Swapping residues in an antibody against a winged helix domain

The target is a winged helix-turn-helix domain-containing protein from Bacteroidales, possibly just one domain of it.

Target sequence: MDFRTERIRYKYMRNVIYLFKIKKMIEKIGTNAGKVWTLLDEAGTQNVKDLKKSSKLTDKDLYAALGWLAREGKVALVEDGKELFVSLI

Starting antibody Fv: VH: EVQLVESGGDLVKPGGSLKLSCAASGFKRKNRPMSWVRQTPDKRLEWVATIFGGGGSTYYPDTVKGRFTISRDNAKNTLYLQMSSLKSEDTAMYYCTRPMLSPRNLFIGLAYWGQGTSVTVSS VL: NIMMTQSPSSLAVSAGEKVTMNCKSSQSLLLDQIGKNYLAWYQQKPGQSPKLLIYWASTRASGVPDRFTGSGSGTDFTLTISSVQTEDLAVYYCHQQRYLPTLTFGGGTKLEIK

The predicted pose of the binder on its target:
């Protein structure tokens, strides 16, 4: 019984599954960012609540997409006290 | 050629109601922010209402909140302002306006204005 | 609530003279994320609708003559007409879009030509 060999195979399989999961998360965020960008290009500046409604994204997915766009320098976030507005830049 | 044309201005008594229309033509993007701005007899400009694109949130200053309703029909390219409980202070020229966005979609001010429609609230 | 104050309320000058008018806001109009002041100037000639003249405090709208110059940052802004022409007879308004959804106009400066 080669316990060390089984343990090495398990770690390898786990690492492969983890890398695939991360790649799919990154692809989803990029796809959602493209969707959000298109909605802002079509309708202009929106508050986040309206953008969530028109995108049909969850809060988590929308903010991840906005973070992606902000990192790319594609959006400005403007707060009016109670609401957050998003504009393309 | 882009154009905004207001209509529906009239003489009404205090407490009355009136609905203004703004026909928009030539704009590629139909579901973008649009506003009503009024000019009172002393020539001051006052913001009255805005409707945003996408989810279509509406906003008003306290002076008209609860009395005025902005709406639009994107299929008809028409913006509306429903006014109720009109006061003498609502006497003004009412303009339909739309912001211009830069090539990078940054706000650059209210670049498109209609000719206005006159509302007079008087006994 | 953001306040916009223009001065003077009116002035009269001869053609060819330099004109300066001011606009103050009660809060900064600079949006740090893009480095732009969300201050616009409008010209309204008698019997006409307002016309966008200057945006981002200092950028001329298309077709606006070089004699019109916007300047300032933060809370203090200036519109200058270097050599006034007779067709410049108008009321000039400043306007802020920094604090969405509120749109706020100054009270206007009436320019008359002697």
């Amino acid at each position: 019984m080669d316990f060390r060999t089984e343990r090495i195979r398990y770690k390898y399989m786990r690492n492969v599954i983890y890398l695939f999961k991360i790649k799919k998360m990154i692809e989803k965020i990029g796809t959602n960012a493209g969707k959000v960008w298109t909605l802002l290009d079509e309708a202009g500046t929106q508050n986040v609540k309206d953008l969530k409604k028109s995108s049909k994204l969850t809060d988590k997915d929308l903010y991840a997409a906005l973070g992606w766009l902000a990192r790319e320098g594609k959006v400005a976030l403007v707060e009016d006290g109670k609401e957050l507005f998003v504009s393309l830049i | 050629e882009v154009q905004l044309v207001e209509s529906g201005g009239d003489l009404v008594k205090p407490g009355g109601s009136l609905k203004l229309s703004c026909a928009a033509s030539g704009f590629k993007r139909k579901n973008r922010p649009m506003s009503w701005v009024r000019q009172t007899p002393d020539k001051r400009l006052e913001w009255v209402a805005t409707i945003f694109g996408g989810g279509g949130s509406t906003y008003y200053p306290d002076t008209v909140k609860g009395r005025f309703t902005i709406s639009r029909d994107n299929a008809k390219n028409t913006l509306y302002l429903q006014m109720s409980s009109l006061k003498s202070e609502d006497t003004a020229m009412y303009y339909c306006t739309r912001p211009m966005l830069s090539p990078r979609n940054l706000f650059i001010g209210l670049a498109y204005w209609g000719q206005g429609t006159s509302v007079t609230v008087s006994s | 609530n953001i306040m916009m104050t223009q001065s003077p309320s009116s002035l009269a000058v001869s053609a060819g003279e330099k004109v300066t008018m001011n606009c103050k806001s009660s809060q900064s109009l600079l949006l740090d994320q893009i480095g732009k002041n969300y201050l616009a100037w409008y010209q309204q000639k008698p019997g006409q609708s307002p016309k966008l003249l200057i945006y981002w405090a200092s950028t001329r709208a298309s077709g606006v003559p070089d004699r019109f110059t916007g300047s300032g940052s933060g809370t203090d802004f200036t519109l200058t007409i270097s050599s006034v022409q007779t067709e410049d007879l108008a009321v000039y308004y400043c306007h802020q879009q920094r604090y969405l959804p509120t749109l706020t106009f100054g009270g206007g400066t009436k320019l008359e030509i002697k």

The site spans helix residues D41 to A43, D50, K53 and S54, the G44 to N47 loop, and a mostly strand surface between V75 and I89. Numbering is sequential along each chain, not an antibody scheme, and residues without a heavy-chain or light-chain label are the target's. All structures are computed, and each binding change reflects how a model rates the variant's interface, not a measurement. Each variant is built on, and compared with, the best design so far.

1. Heavy-chain G55 grazes Q46, D50 and K53, and heavy-chain L106 packs against I89. What do G55V and L106N do? Prediction: the variant comes out far ahead, and both swaps are kept. The valine rests on D50 and K53, while the asparagine only brushes T45. Covering helix surface that glycine left open probably helps, though neither swap is tested alone.

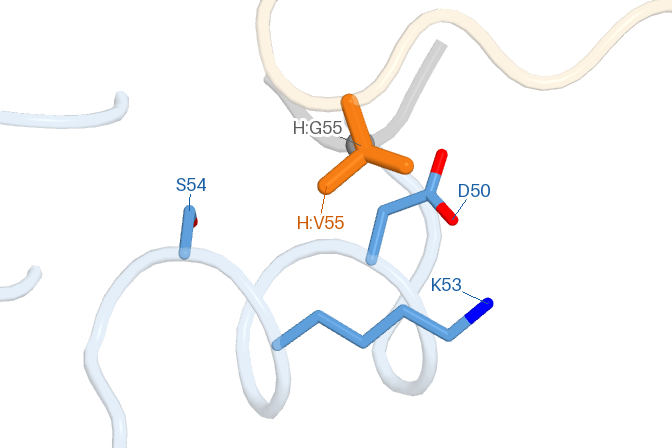
Heavy-chain G55V beside D50, K53 and S54, with the old side chain gray, the new one orange and target residues blue. Here and below, any dashes link polar atoms that lie close in one sampled model; the text follows the consensus of the predictions, so the two can differ.

2. Heavy-chain F52 lies against T45 and F85, heavy-chain S57 hydrogen-bonds to D50, and light-chain R98 skims V78 and E79. How does F52V with S57H and R98V fare? Prediction: it falls far behind, and the model cannot place it reliably. Histidine may be too bulky for the serine's spot, and valine too short to replace the ring.

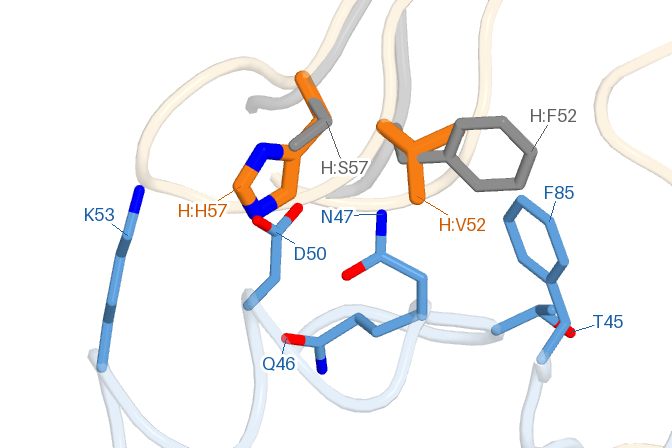
Heavy-chain S57H and F52V, laid onto the earlier pose, near T45, N47, D50 and F85.

3. Heavy-chain R104 forms a salt bridge with D41 and touches W37 and L88, while light-chain Y99 grazes E79 and D80. Do R104K and Y99W matter? Prediction: the pair is neutral and is not kept. The lysine trades the salt bridge for packing on I89, and the tryptophan stays peripheral. New light-chain contacts with V75 and A76 may compensate.

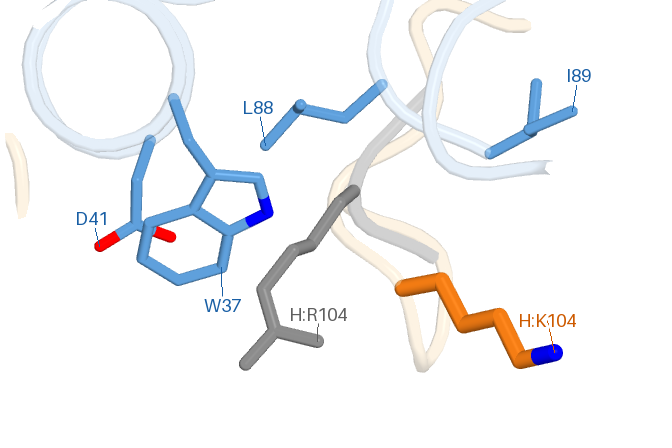
Heavy-chain R104K with W37, D41, L88 and I89.

4. Heavy-chain G54 sits loosely by A43 and Q46, and heavy-chain N105 by S87 and L88. What follows from G54K and N105G? Prediction: they are strongly deleterious, leaving the pose uncertain. Such faint contacts explain little, but exchanging glycines may alter the shape of either loop.

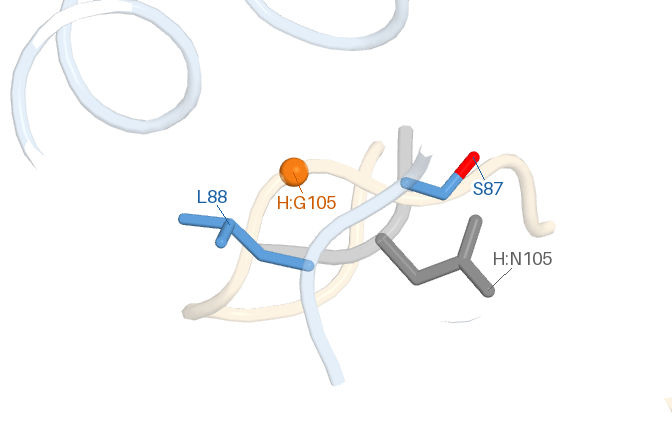
Heavy-chain N105G, laid onto the earlier pose, beside S87 and L88.

5. Heavy-chain F52 still covers T45 and F85, and heavy-chain S57 still bonds to D50. What about F52I with S57A? Prediction: binding is greatly impaired, with no dependable pose. Alanine lacks the hydroxyl that suits an aspartate, and isoleucine branches close to the backbone, so either could be responsible.

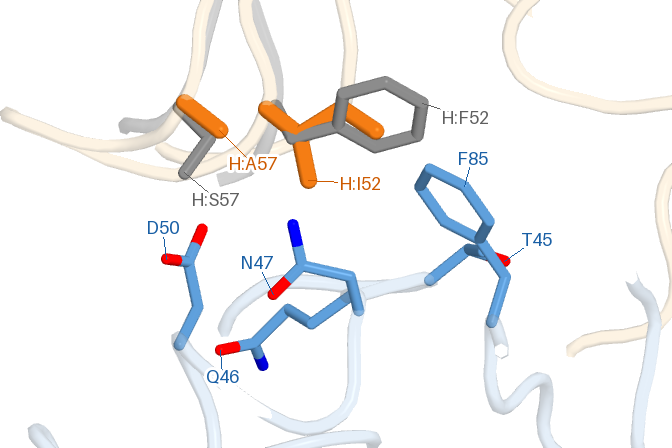
Heavy-chain F52I and S57A, laid onto the earlier pose, near T45, N47, D50 and F85.

6. Heavy-chain P33 skirts A43 to T45, heavy-chain F52 meets T45 and F85, and light-chain L100 packs against V78 and F85. Where do P33V, F52P and L100D lead? Prediction: the variant lands far behind, without a settled pose. Aspartate plausibly suits that hydrophobic patch poorly, and the proline changes may also distort the loops.

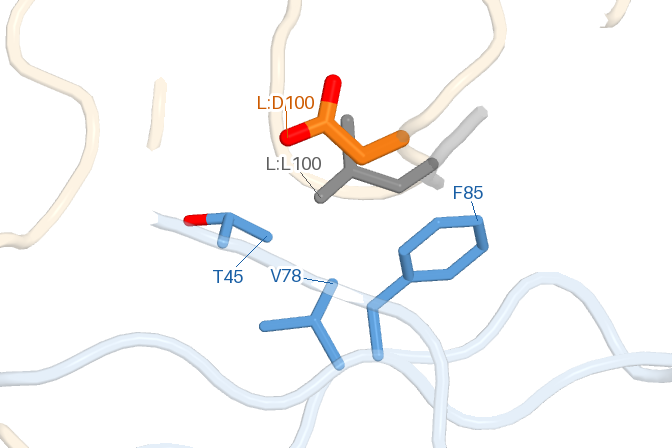
Light-chain L100D, laid onto the earlier pose, with T45, V78 and F85.

7. Heavy-chain G53 lightly touches A43, T45 and Q46, and light-chain L31 does the same along A76 to V78. What is the effect of G53V and L31F? Prediction: they are highly deleterious, and no convincing complex emerges. Both add bulk, perhaps where there is little room.

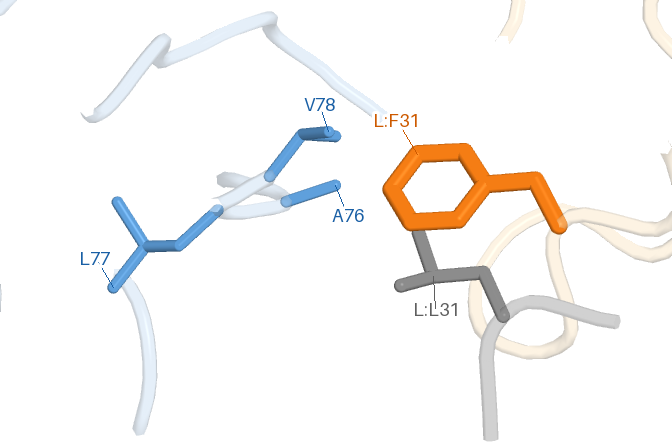
Light-chain L31F beside A76, L77 and V78.

8. Heavy-chain R32 hydrogen-bonds to the backbone of D41 and E42 and rests on A43, while heavy-chain V55 covers D50 and K53. How do R32N and V55G compare? Prediction: the variant comes out behind. Both new residues make only glancing contact, so lost bonds and lost packing are each plausible causes.

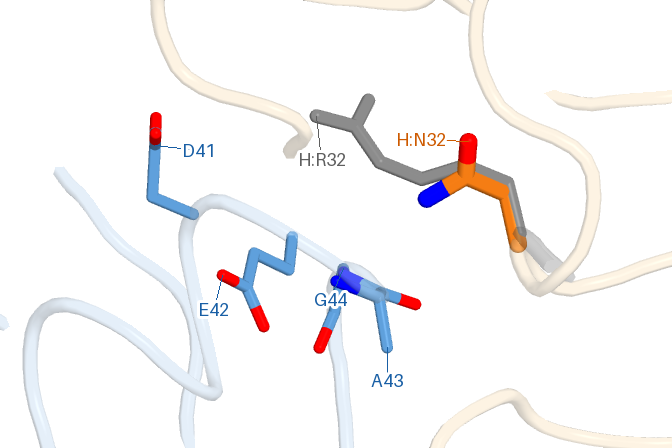
Heavy-chain R32N with D41, E42, A43 and G44.

9. Light-chain I34 touches I89, light-chain L100 touches V78 and F85, and light-chain P101 touches F85. What do I34L, L100P and P101L bring? Prediction: binding improves, and all three carry forward. Light-chain L34 adds A76, and light-chain P100 adds D80. Light-chain L101 packs against D80, E83 and F85, and its backbone hydrogen-bonds to D80. Moving the proline frees a backbone NH, which probably permits that bond.

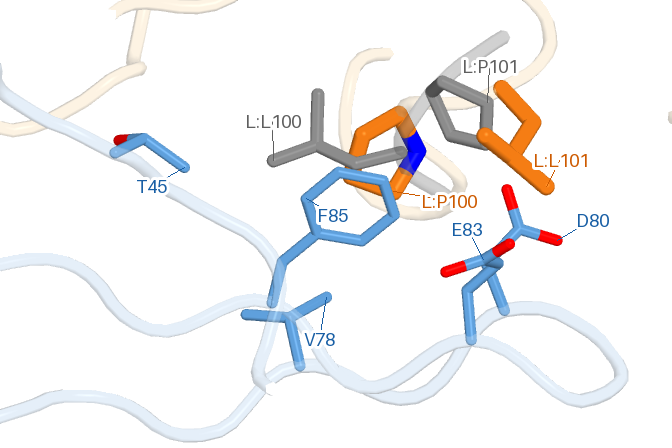
Light-chain L100P and P101L near V78, D80, E83 and F85.

10. Heavy-chain R32 binds the D41 and E42 backbone and lies over A43 and G44, whereas heavy-chain P103 has no lasting contact. What happens with R32N and P103Y? Prediction: binding is about unchanged, and neither is kept. The asparagine hydrogen-bonds to the A43 backbone, and the tyrosine just reaches L88. Arginine thus seems dispensable here, which points tentatively to the lost valine in variant 8.

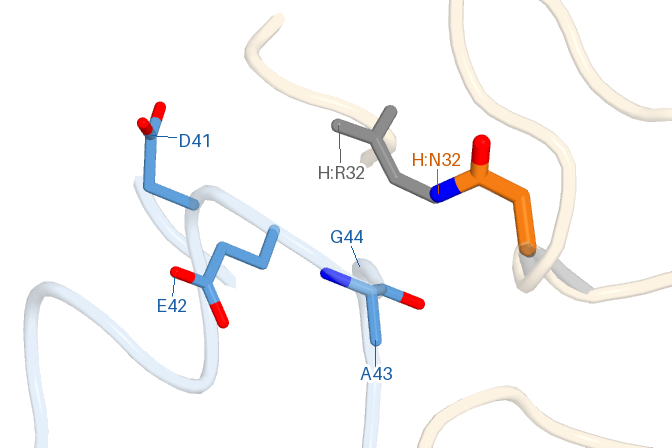
Heavy-chain R32N next to D41 through G44.

11. Heavy-chain R32 lies along D41 to G44, heavy-chain G53 grazes A43, T45 and Q46, and heavy-chain G56 grazes D50. How does R32N fare with G53A and G56T? Prediction: it trails by a wide margin. The alanine presses on A43, the other two make slight contact, and heavy-chain V55 and S57 each lose a contact with D50. Since R32N was tolerated in variant 10, replacing the glycines is the likelier cause.

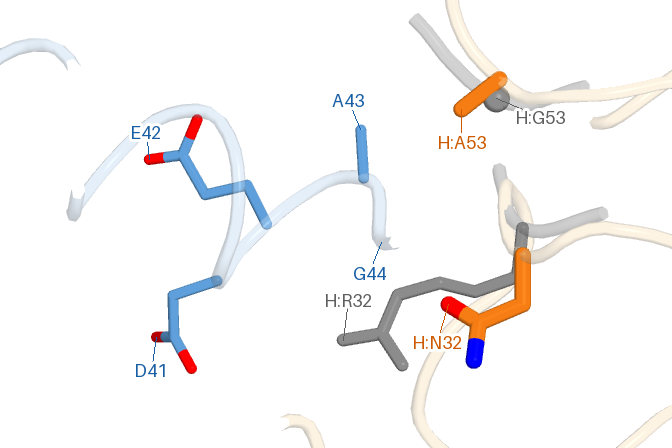
Heavy-chain R32N and G53A with D41 through G44.

12. Heavy-chain R32 again spans D41 to G44, and heavy-chain F52 contacts T45 and F85. What comes of R32W with F52L? Prediction: the pair is beneficial and joins the best design so far. The tryptophan lies across E42, A43 and G44, the leucine packs against Q46 and N47, and heavy-chain G53 gains a backbone hydrogen bond to Q46. A flat ring and a smaller neighbor may let the antibody settle closer to this target loop.

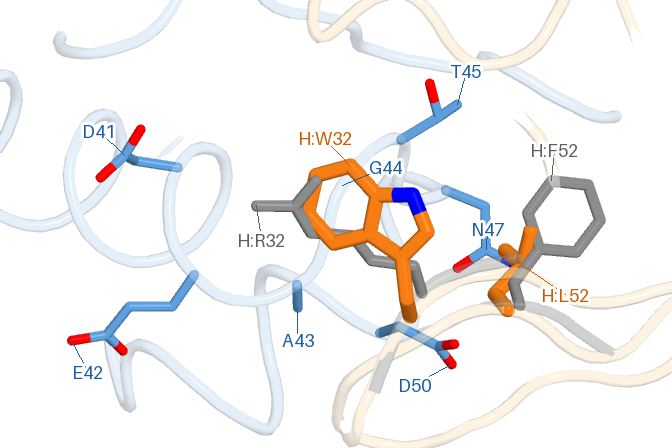
Heavy-chain R32W and F52L near D41 through T45, N47 and D50.

13. Heavy-chain Y59 hydrogen-bonds to N47 and E83 and packs against E83 and F85. Light-chain Q33 bonds to the V75 and L77 backbone, and light-chain L101 covers D80, E83 and F85. What do Y59K, Q33V and L101E do? Prediction: they impair binding severely. The lysine forms a salt bridge with E83, but the valine loses touch, and the glutamate, though still bonded to D80, brings negative charge near E83. One ion pair apparently cannot offset these costs.

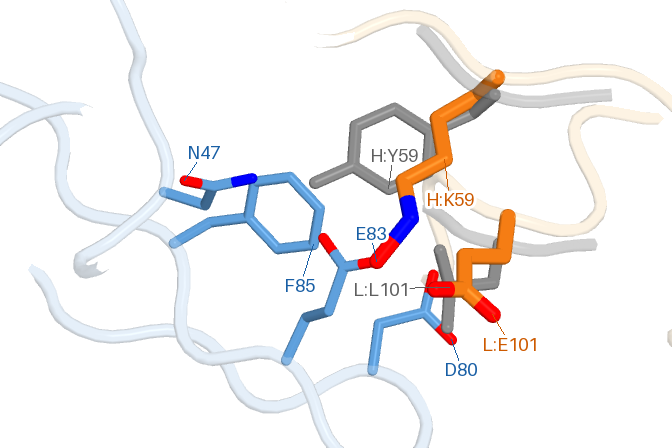
Light-chain L101E and heavy-chain Y59K with N47, D80, E83 and F85.

14. Heavy-chain Y59 links N47, E83 and F85, light-chain Q33 holds the V75 and L77 backbone, and light-chain Y99 rests on D80. What about Y59K, Q33L and Y99K? Prediction: this variant also finishes far behind. Heavy-chain K59 pairs with D80 and light-chain K99 packs there, but light-chain L33 has no stable contact. Matching the acidic patch's charge seems less valuable than the original hydrogen bonds and packing.

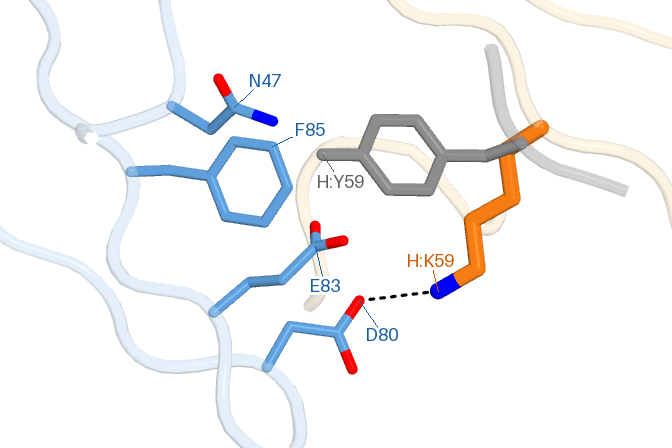
Heavy-chain Y59K among N47, D80, E83 and F85.

15. Heavy-chain R29 grips D41 by a salt bridge and a backbone hydrogen bond and touches E42, while light-chain L101 engages D80, E83 and F85. Where do R29H and L101P leave the design? Prediction: far behind. The histidine disengages, the proline keeps only F85, and heavy-chain W32 loses its packing. Histidine is shorter and mostly uncharged, and proline has no NH, so both ends of the interface probably loosen.

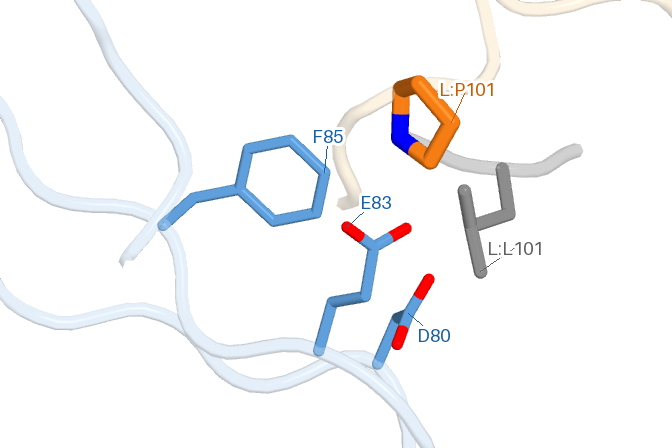
Light-chain L101P beside D80, E83 and F85.

16. Heavy-chain L52 sits against Q46 and N47, and light-chain L31 against V78. What do L52I and L31Y change? Prediction: the pair is strongly deleterious. The isoleucine contacts Q46 and F85, and the tyrosine covers A76 to V78 and bonds to the L77 backbone. However, light-chain Q33 loses its own bond to L77, and heavy-chain G53 its bond to Q46. The new side chains may be displacing useful neighbors.

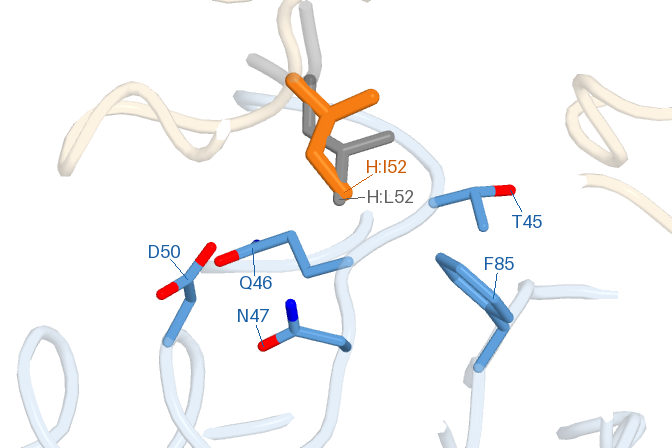
Heavy-chain L52I near T45, Q46, N47, D50 and F85.

17. Heavy-chain G53 bonds to Q46, heavy-chain Y59 bridges N47, E83 and F85, and heavy-chain R104 pairs with D41 and touches L88. How do G53P, Y59S and R104Q fare? Prediction: binding is sharply impaired, and the model finds no trustworthy pose. Losing a backbone NH, a ring and a positive charge together probably removes too much.

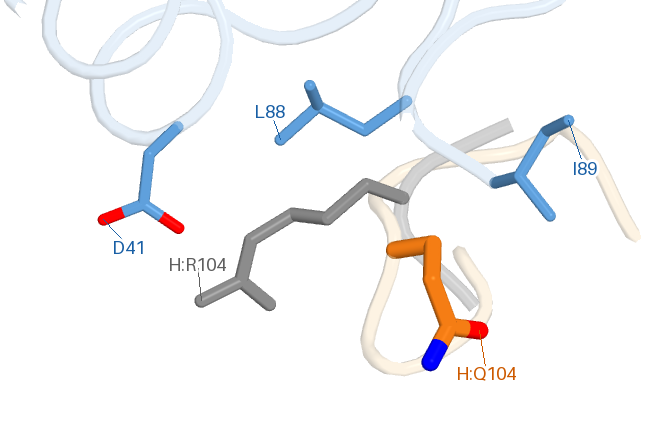
Heavy-chain R104Q, laid onto the earlier pose, with D41, L88 and I89.

The overall best is variant 12, which carries heavy-chain R32W, F52L, G55V and L106N and light-chain I34L, L100P and P101L. It comes out far ahead of the start in the prediction, with a confidently modelled interface.

Final design: VH: EVQLVESGGDLVKPGGSLKLSCAASGFKRKNWPMSWVRQTPDKRLEWVATILGGVGSTYYPDTVKGRFTISRDNAKNTLYLQMSSLKSEDTAMYYCTRPMLSPRNNFIGLAYWGQGTSVTVSS VL: NIMMTQSPSSLAVSAGEKVTMNCKSSQSLLLDQLGKNYLAWYQQKPGQSPKLLIYWASTRASGVPDRFTGSGSGTDFTLTISSVQTEDLAVYYCHQQRYPLTLTFGGGTKLEIK

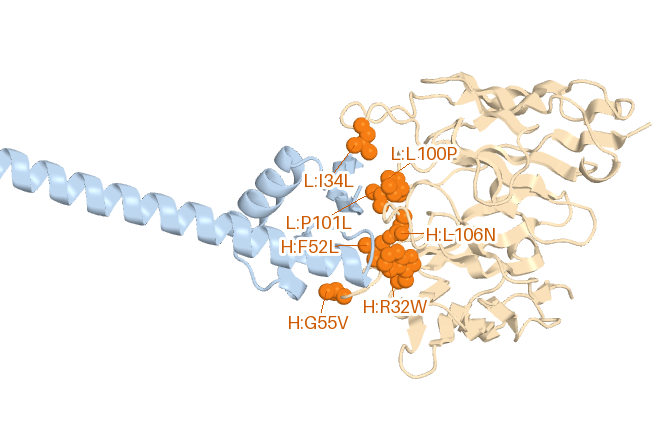
The whole final complex, with the target pale blue, the binder pale orange and side chains that differ from the start as orange spheres.

What does this target want? Because swaps came in groups, single-position lessons are inferences. Along the helices and their connecting loop, the predictions favor positive charge facing D41, especially heavy-chain R29, and a broad ring over E42 to G44 from heavy-chain W32. They favor heavy-chain L52 against Q46 and N47, heavy-chain V55 over D50 and K53, and polar groups at heavy-chain S57 and N106 for D50 and T45.

On the strands, they favor heavy-chain Y59 joining N47, E83 and F85, and light-chain Q33 bonding to exposed backbone. Light-chain P100 and L101 supply nonpolar cover from V78 to F85, with a free backbone NH toward D80.

The predictions argue against replacing heavy-chain glycines 53, 54 and 56, putting valine, isoleucine or proline at heavy-chain 52, or using aromatics at light-chain 31. They also disfavor acids at light-chain 100 and 101, and trading the heavy-chain Y59 ring for a salt bridge.